A tyrosine in a loop of the target, a RuvC-like resolvase from unclassified Caudoviricetes, lies where the first and third helices of a 64-residue minibinder meet its surface.

Target sequence: MSRTTSMSTRHGFFLHCMDPGGDTGLSLLRIEADDFELVDWATIPYDPSLEADGAMPSMKLIEWVDRHPGRHQFLYENFHLRNNSAQKDTTALRVIGSVEQVLFERRLYESVHPQEPVEAKHMVPDEVLEALGLHMEHQHAQRHVRDSLRHAVTHLTRMRYLPVCRAAYPKGGGATSRSPRSRPSSGSTPAR

Starting binder: DKFDIYDYADMAVERLQEMLDTGKLSEDVVEKIRELIDIFENSDDDEDLFEAIFEFYEVIMENQ

Predicted starting complex, target first:
Amino acid sequence: MSRTTSMSTRHGFFLHCMDPGGDTGLSLLRIEADDFELVDWATIPYDPSLEADGAMPSMKLIEWVDRHPGRHQFLYENFHLRNNSAQKDTTALRVIGSVEQVLFERRLYESVHPQEPVEAKHMVPDEVLEALGLHMEHQHAQRHVRDSLRHAVTHLTRMRYLPVCRAAYPKGGGATSRSPRSRPSSGSTPAR
Amino acid sequence: DKFDIYDYADMAVERLQEMLDTGKLSEDVVEKIRELIDIFENSDDDEDLFEAIFEFYEVIMENQ
């Protein structure tokens, strides 16, 4: 194999994040060695006049790759069909399929990362997004963009990307020491 | 007043305790969870807490 300078670079790339559905949330993060930035975002509403659900999200992702030279990685919420006879909406799956086909054909990304929906919401509550400045306080922010960002934070935390981890889980002000747990009795104070 | 790493640690402990209460985890996973809970409850060291968070993510992902 290669004795090359195969560089282990966890940074210096653009992370494209998708929450697919009838309204698809997209976010673009620039990931640097010591800092990160939300560069762009979009909510792509369902357009029944289009023949393919993934056409507009794909066009946006292509636009982002074209505008931002460098390394690109793609992260998305995976579709998980539950054993639920009432579940009939497969829009997210169709969006994923269309987007993956386009990105594969154009070879626009170095890696693709599906992520399970349950994990992001459990691990990245709104308070974490707020600490990162990613809660999308802009008037145009949509729930779906926030959900794509939950997946991004989950992914970056699993990669041990410290700039996100330090900002997401800040220490409070003042003294940080914790006393050893002195265990009072389960009862009240003595009546003396 | 702001949500901080100790608030996150408290949330993580609650989740890890719920996992222990299921009784469905291997002995190795139970031991790792108890170690994480101890770190989350007692450490003031940033590196210890971040390492615990990284391991918490892996435990959740691998056992859900």

That tyrosine is Y169. Every structure and outcome here reflects a computed view of the interface, not a laboratory measurement. Each variant is built from and compared with the reference, the best design so far.

## D4N and D46G

Q: Do D4N and D46G make the binder less effective?

A: No; it is predicted to be about equally effective, so the reference stays. Both positions let go of target K171, and binder D46's salt bridge disappears. New contacts, including a salt bridge from binder D44 to target R178, may compensate.

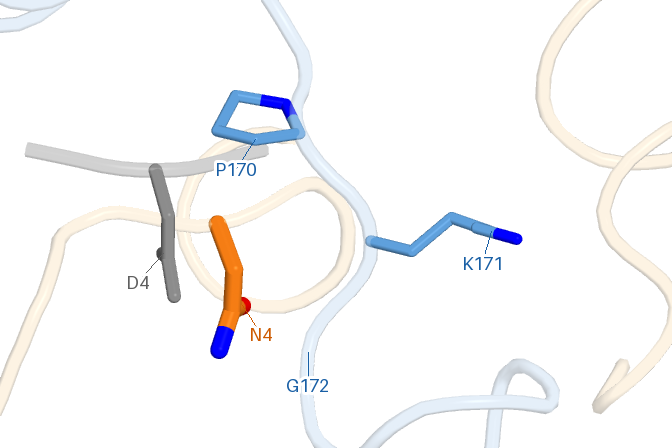
D4N beside target P170, K171 and G172, with the old side chain gray, the new one orange and target residues blue. Only one of the repeated predictions is pictured each time, with dashes for its possible hydrogen bonds; the text counts only contacts that most of the models share.

## M61D

Q: Should M61D go into affinity maturation?

A: No; it seems to undermine predicted binding. In helix 3, binder M61 rests against target E119 and R158. Aspartate forms a salt bridge with R158, but the binder shifts, and its Y8 and Y57 lose their hydrogen bonds to target M123's backbone. The charge pair apparently cannot repay those losses.

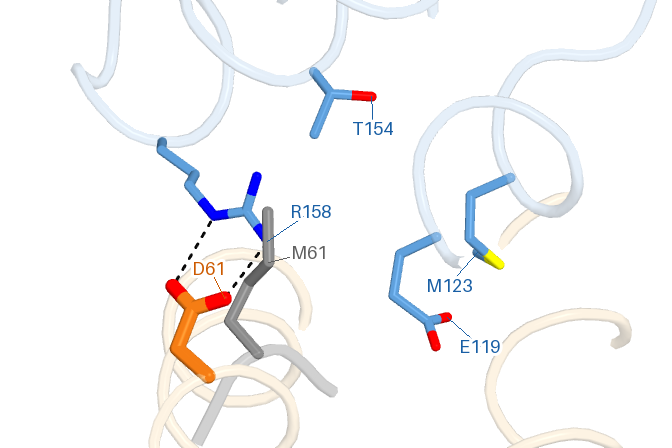
M61D among target E119, M123, T154 and R158.

## F3H and F40Y

Q: Do F3H and F40Y cost us any binding?

A: Yes, a large loss is predicted, and the binder cannot be placed reliably. Its loop residue F3 lies against target E127 in the reference, while its F40, in helix 2, has no consistent partner. Histidine may offer too little nonpolar surface, but either substitution could be responsible.

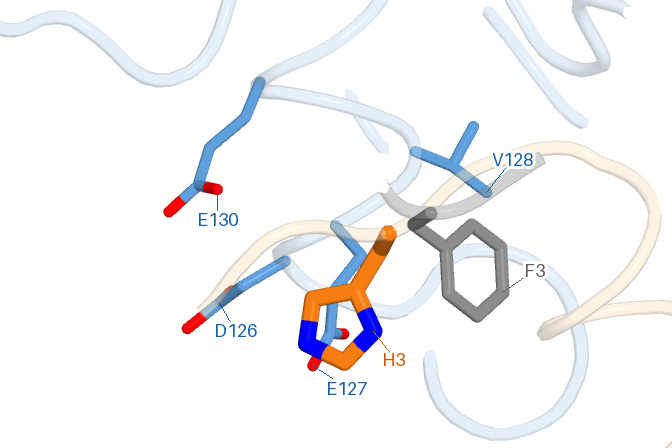
F3H, overlaid on the reference pose, near target D126, E127, V128 and E130.

## D4L and E51Y

Q: Is the D4L, E51Y variant likely to gain or lose affinity?

A: It is expected to lose affinity. Binder L4 touches target P170 and K171 instead of K171 and G172. In helix 3, tyrosine gives up binder E51's salt bridge to target R160, a plausible cause, though not one tested alone.

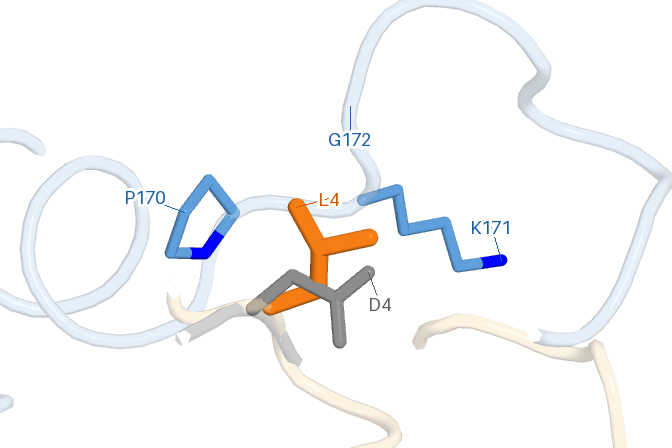
D4L beside target P170, K171 and G172.

## I53W and Y57I

Q: Is the I53W, Y57I variant a weaker or stronger partner?

A: Much weaker, the prediction suggests, with no dependable binding arrangement. In the reference, binder I53 leans on target Y169, while binder Y57 sits among target M123, T154, T157 and R158. Tryptophan may crowd the first spot, and isoleucine may underfill the second.

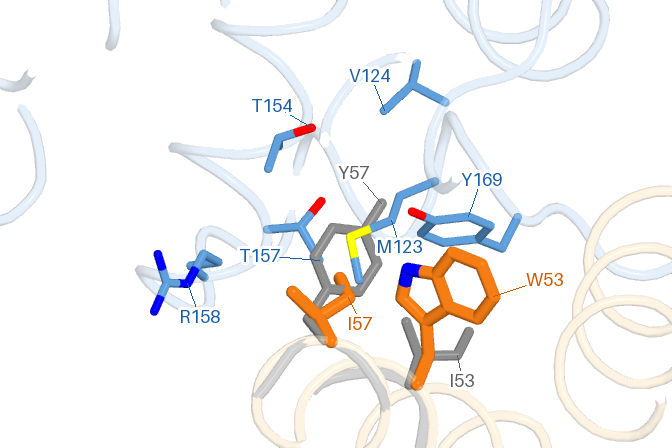
Y57I and I53W, overlaid on the reference pose, near target M123, T154, T157, R158 and Y169.

## I53R

Q: Is I53R an improvement over the reference?

A: No, it is a large predicted step backward, leaving the binder's placement uncertain. Arginine brings length and charge where isoleucine fits against target Y169, which suggests that this spot suits a compact nonpolar side chain.

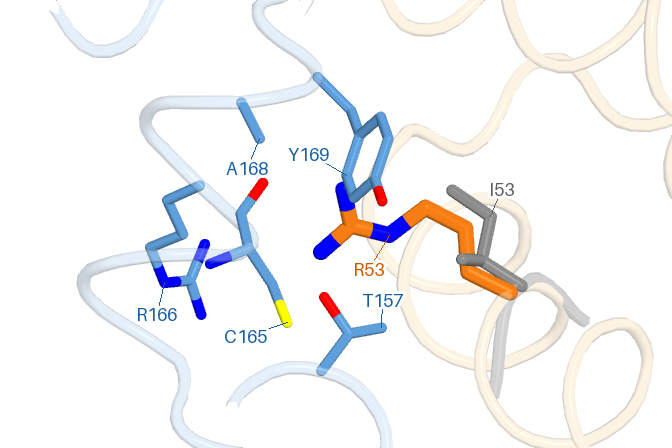
I53R, overlaid on the reference pose, near target T157, C165 and Y169.

## F40L and F50D

Q: Do F40L and F50D render the binder less effective?

A: Yes, far less effective in the modelling, which finds no convincing complex. Binder F50, in helix 3, covers target C165, R166 and Y169 in the reference. Burying a carboxylate there is probably costly, although F40L could also disturb the binder's own packing.

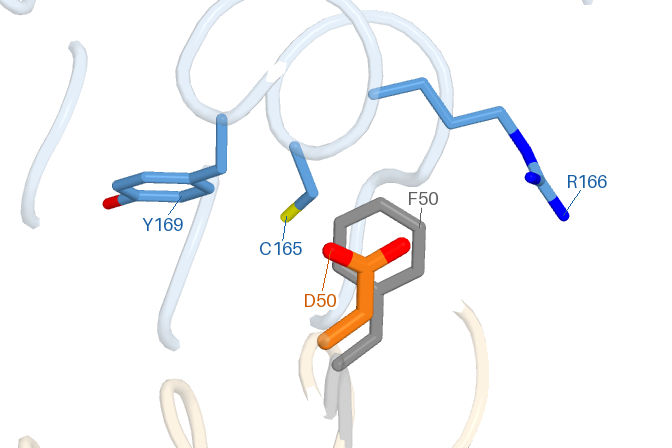
F50D, overlaid on the reference pose, near target C165, R166 and Y169.

## D46E and Y57F

Q: Should D46E and Y57F go into affinity maturation?

A: Yes; they boost predicted binding, and this variant becomes the reference. Binder F57 gives up hydrogen bonds to target M123 and Y169 but keeps the ring's packing and adds target V124. Binder E46 only grazes target K171, without the former salt bridge. The ring seems to matter more than its hydroxyl, though neither substitution can claim the gain alone.

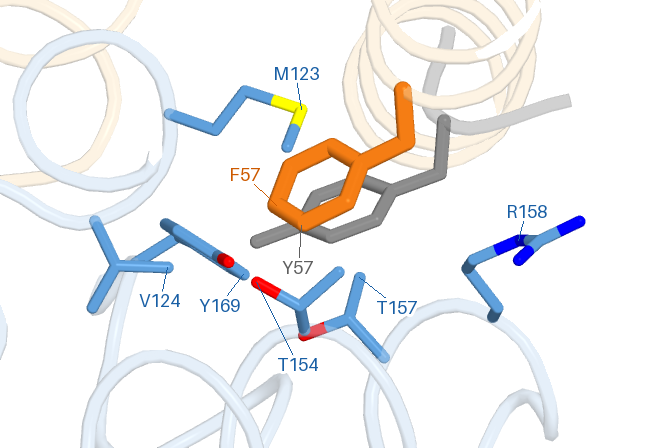
Y57F among target M123, V124, T154, T157, R158 and Y169.

## M11N and M61W

Q: Do M11N and M61W cost us anything?

A: Yes, predicted binding falls. In helix 1, asparagine loses binder M11's contact with target P125. Binder W61 keeps target Q115 and R158 but loses V118. Flexible, nonpolar methionine may follow these surfaces better than a short amide or a rigid ring.

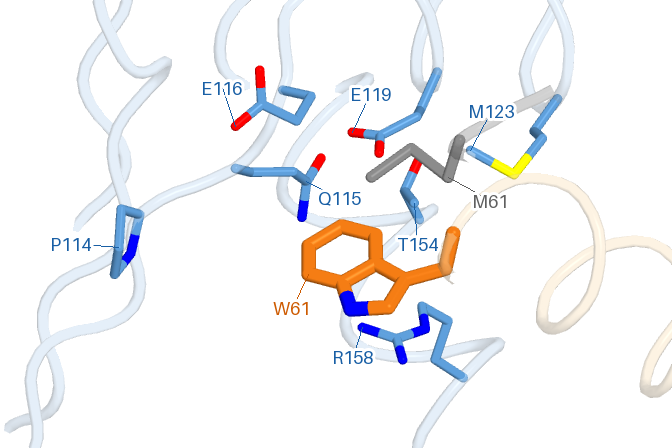
M61W near target Q115, E116, E119 and R158.

## D4T

Q: Is the D4T variant likely to gain or lose affinity?

A: A large gain is predicted, making this the reference. Binder D4 only skims target P170, K171 and G172, whereas threonine settles against K171, and binder M61 picks up target E116. Since the earlier variants carrying asparagine or leucine bring no gain, threonine's small, branched shape may matter beyond removing the charge.

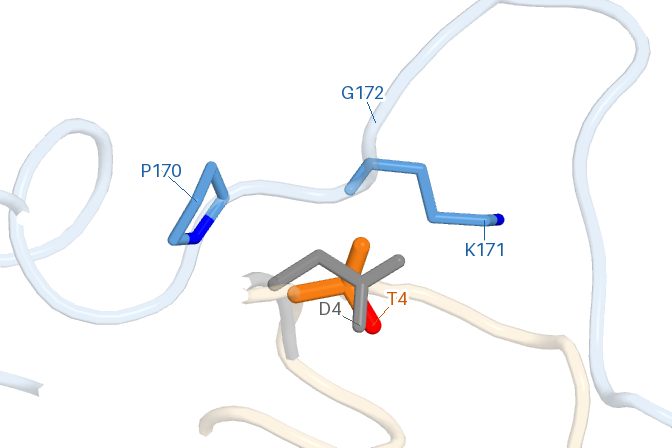
D4T beside target P170, K171 and G172.

## E47D

Q: Is the E47D variant a weaker or stronger partner?

A: Weaker, by prediction, so it is set aside. Neither glutamate nor the shorter aspartate at this helix 3 position touches the target consistently, so the contacts do not explain the drop.

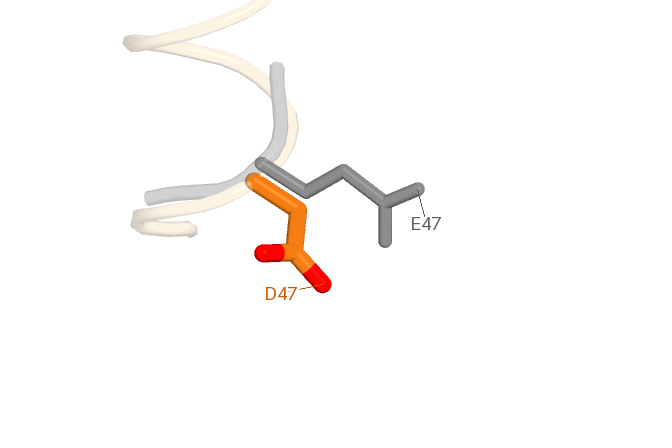
E47D, with no target residue near enough to draw.

## D44E and F57H

Q: Is the D44E, F57H variant an improvement over the reference?

A: No, predicted binding takes a long step backward. Binder E44 still touches target R178, but loses D44's salt bridge to it and the backbone hydrogen bond to target K171. Binder H57 keeps phenylalanine's neighbours, while binder Y8 stops packing against target M123. A more polar ring, a loosened loop or both may be responsible.

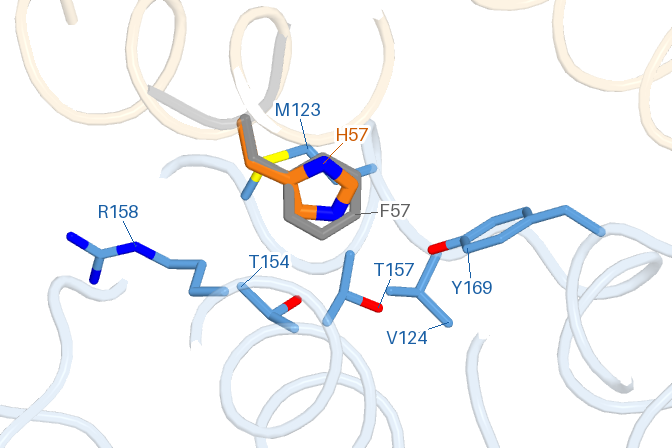
F57H among target M123, T154, T157 and R158.

## I5Y and Y6W

Q: Do I5Y and Y6W make the binder less effective?

A: Yes, far less effective, as modelled. Binder Y5 retains target Y169 but loses K171 and P170, including the backbone hydrogen bond to P170. Binder W6 merely brushes target G172, abandoning tyrosine's contacts with K171, S177 and R178. The binder shifts, suggesting too much bulk at the start of helix 1.

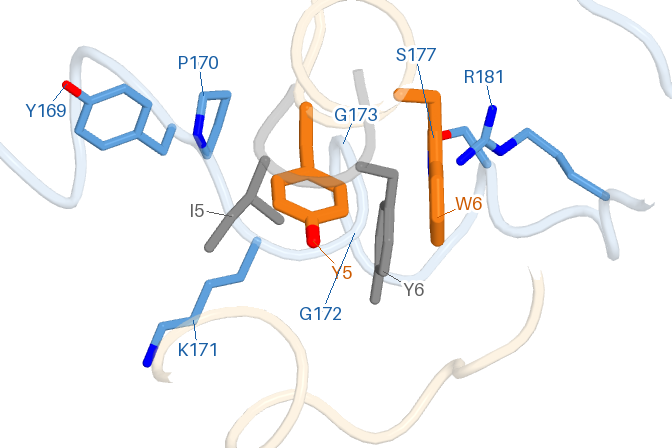
I5Y and Y6W near target Y169, P170, K171, G172 and S177.

## I39W and F54R

Q: Should I39W and F54R go into affinity maturation?

A: No; they severely undermine predicted binding, and no reliable placement emerges. In the reference, binder F54 lies against target T157, R160 and C165, so arginine could meet repulsion from R160. Binder I39, in helix 2, hardly reaches target R178, but tryptophan there might strain the fold.

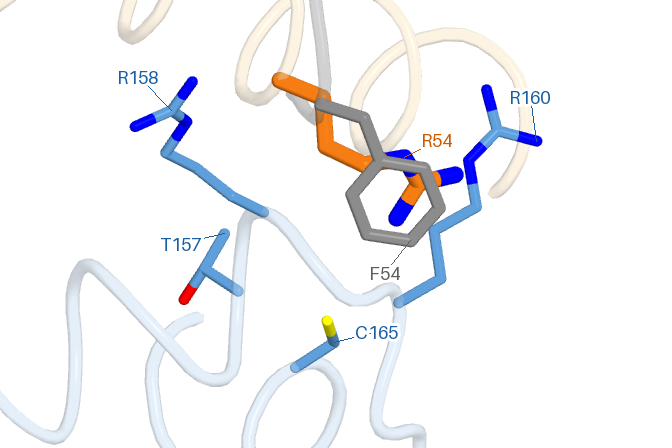
F54R near target T157, R158, R160 and C165.

## S43Y and E51K

Q: Do S43Y and E51K cost us any binding?

A: Yes, the computed loss is large. Tyrosine loses binder S43's backbone hydrogen bond to target R178, and binder E41 and D44 lose their bonds to that arginine too. Binder K51 forfeits the salt bridge to target R160 and may be repelled. A new salt bridge from binder E46 to target K171 apparently cannot compensate.

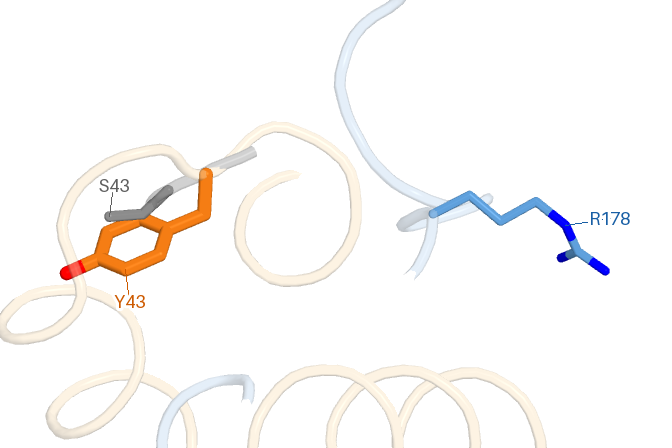
S43Y beside target R178.

## E47D and F50L

Q: Is the E47D, F50L variant likely to gain or lose affinity?

A: It is expected to gain affinity, and both substitutions are kept. Binder L50 touches target C165 and Y169 more lightly than phenylalanine does, and binder D47 grazes target K171. Binder E46 now rests on K171 and hydrogen-bonds to target G172's backbone, while binder T4 moves from K171 to G172. Since E47D alone is unfavorable, leucine or the pairing probably helps, perhaps by letting the target loop settle.

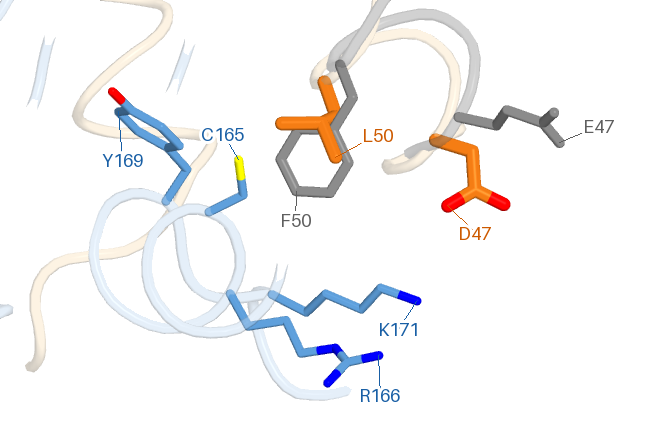
F50L and E47D near target C165, R166, Y169 and K171.

## What the target wants

The best design overall carries D4T, D46E, E47D, F50L and Y57F. Its interface is confidently modelled, and it is predicted to bind far better than the start.

Final binder: DKFTIYDYADMAVERLQEMLDTGKLSEDVVEKIRELIDIFENSDDEDDLLEAIFEFFEVIMENQ

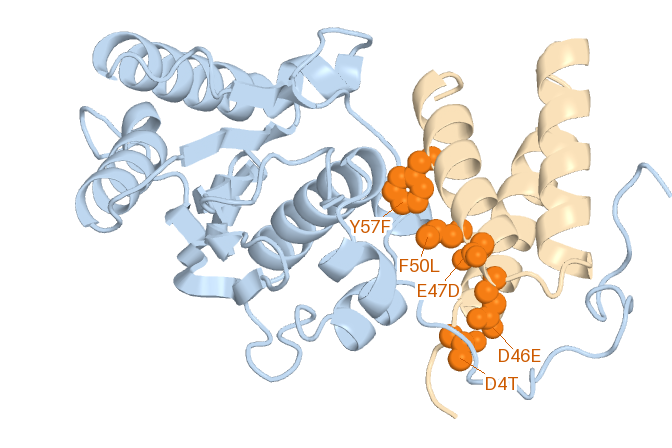
The final complex, with the target pale blue, the binder pale orange and side chains that differ from the start as orange spheres.

The predictions favor a nonpolar face on binder helix 3: compact I53 against target Y169, aromatic F54 and F57 along the surface from target C165 to M123, and flexible M61 near target V118 and R158. Leucine suits binder position 50, at least alongside D47. On helix 1, I5 and Y8 also meet target Y169, and M11 covers target P125. Just before that helix, position 4 favors threonine.

Around this core, the favored designs keep binder E51 and E58 paired with target R160 and R158, and the backbone of binder S43 bonded to target R178. The predictions argue against arginine at binder position 53 and aspartate at 61. With less certainty, because those substitutions come in pairs, they also discourage charge at 50 or 54, histidine at 57, extra bulk at 5 and 6, and removing the acid at 51.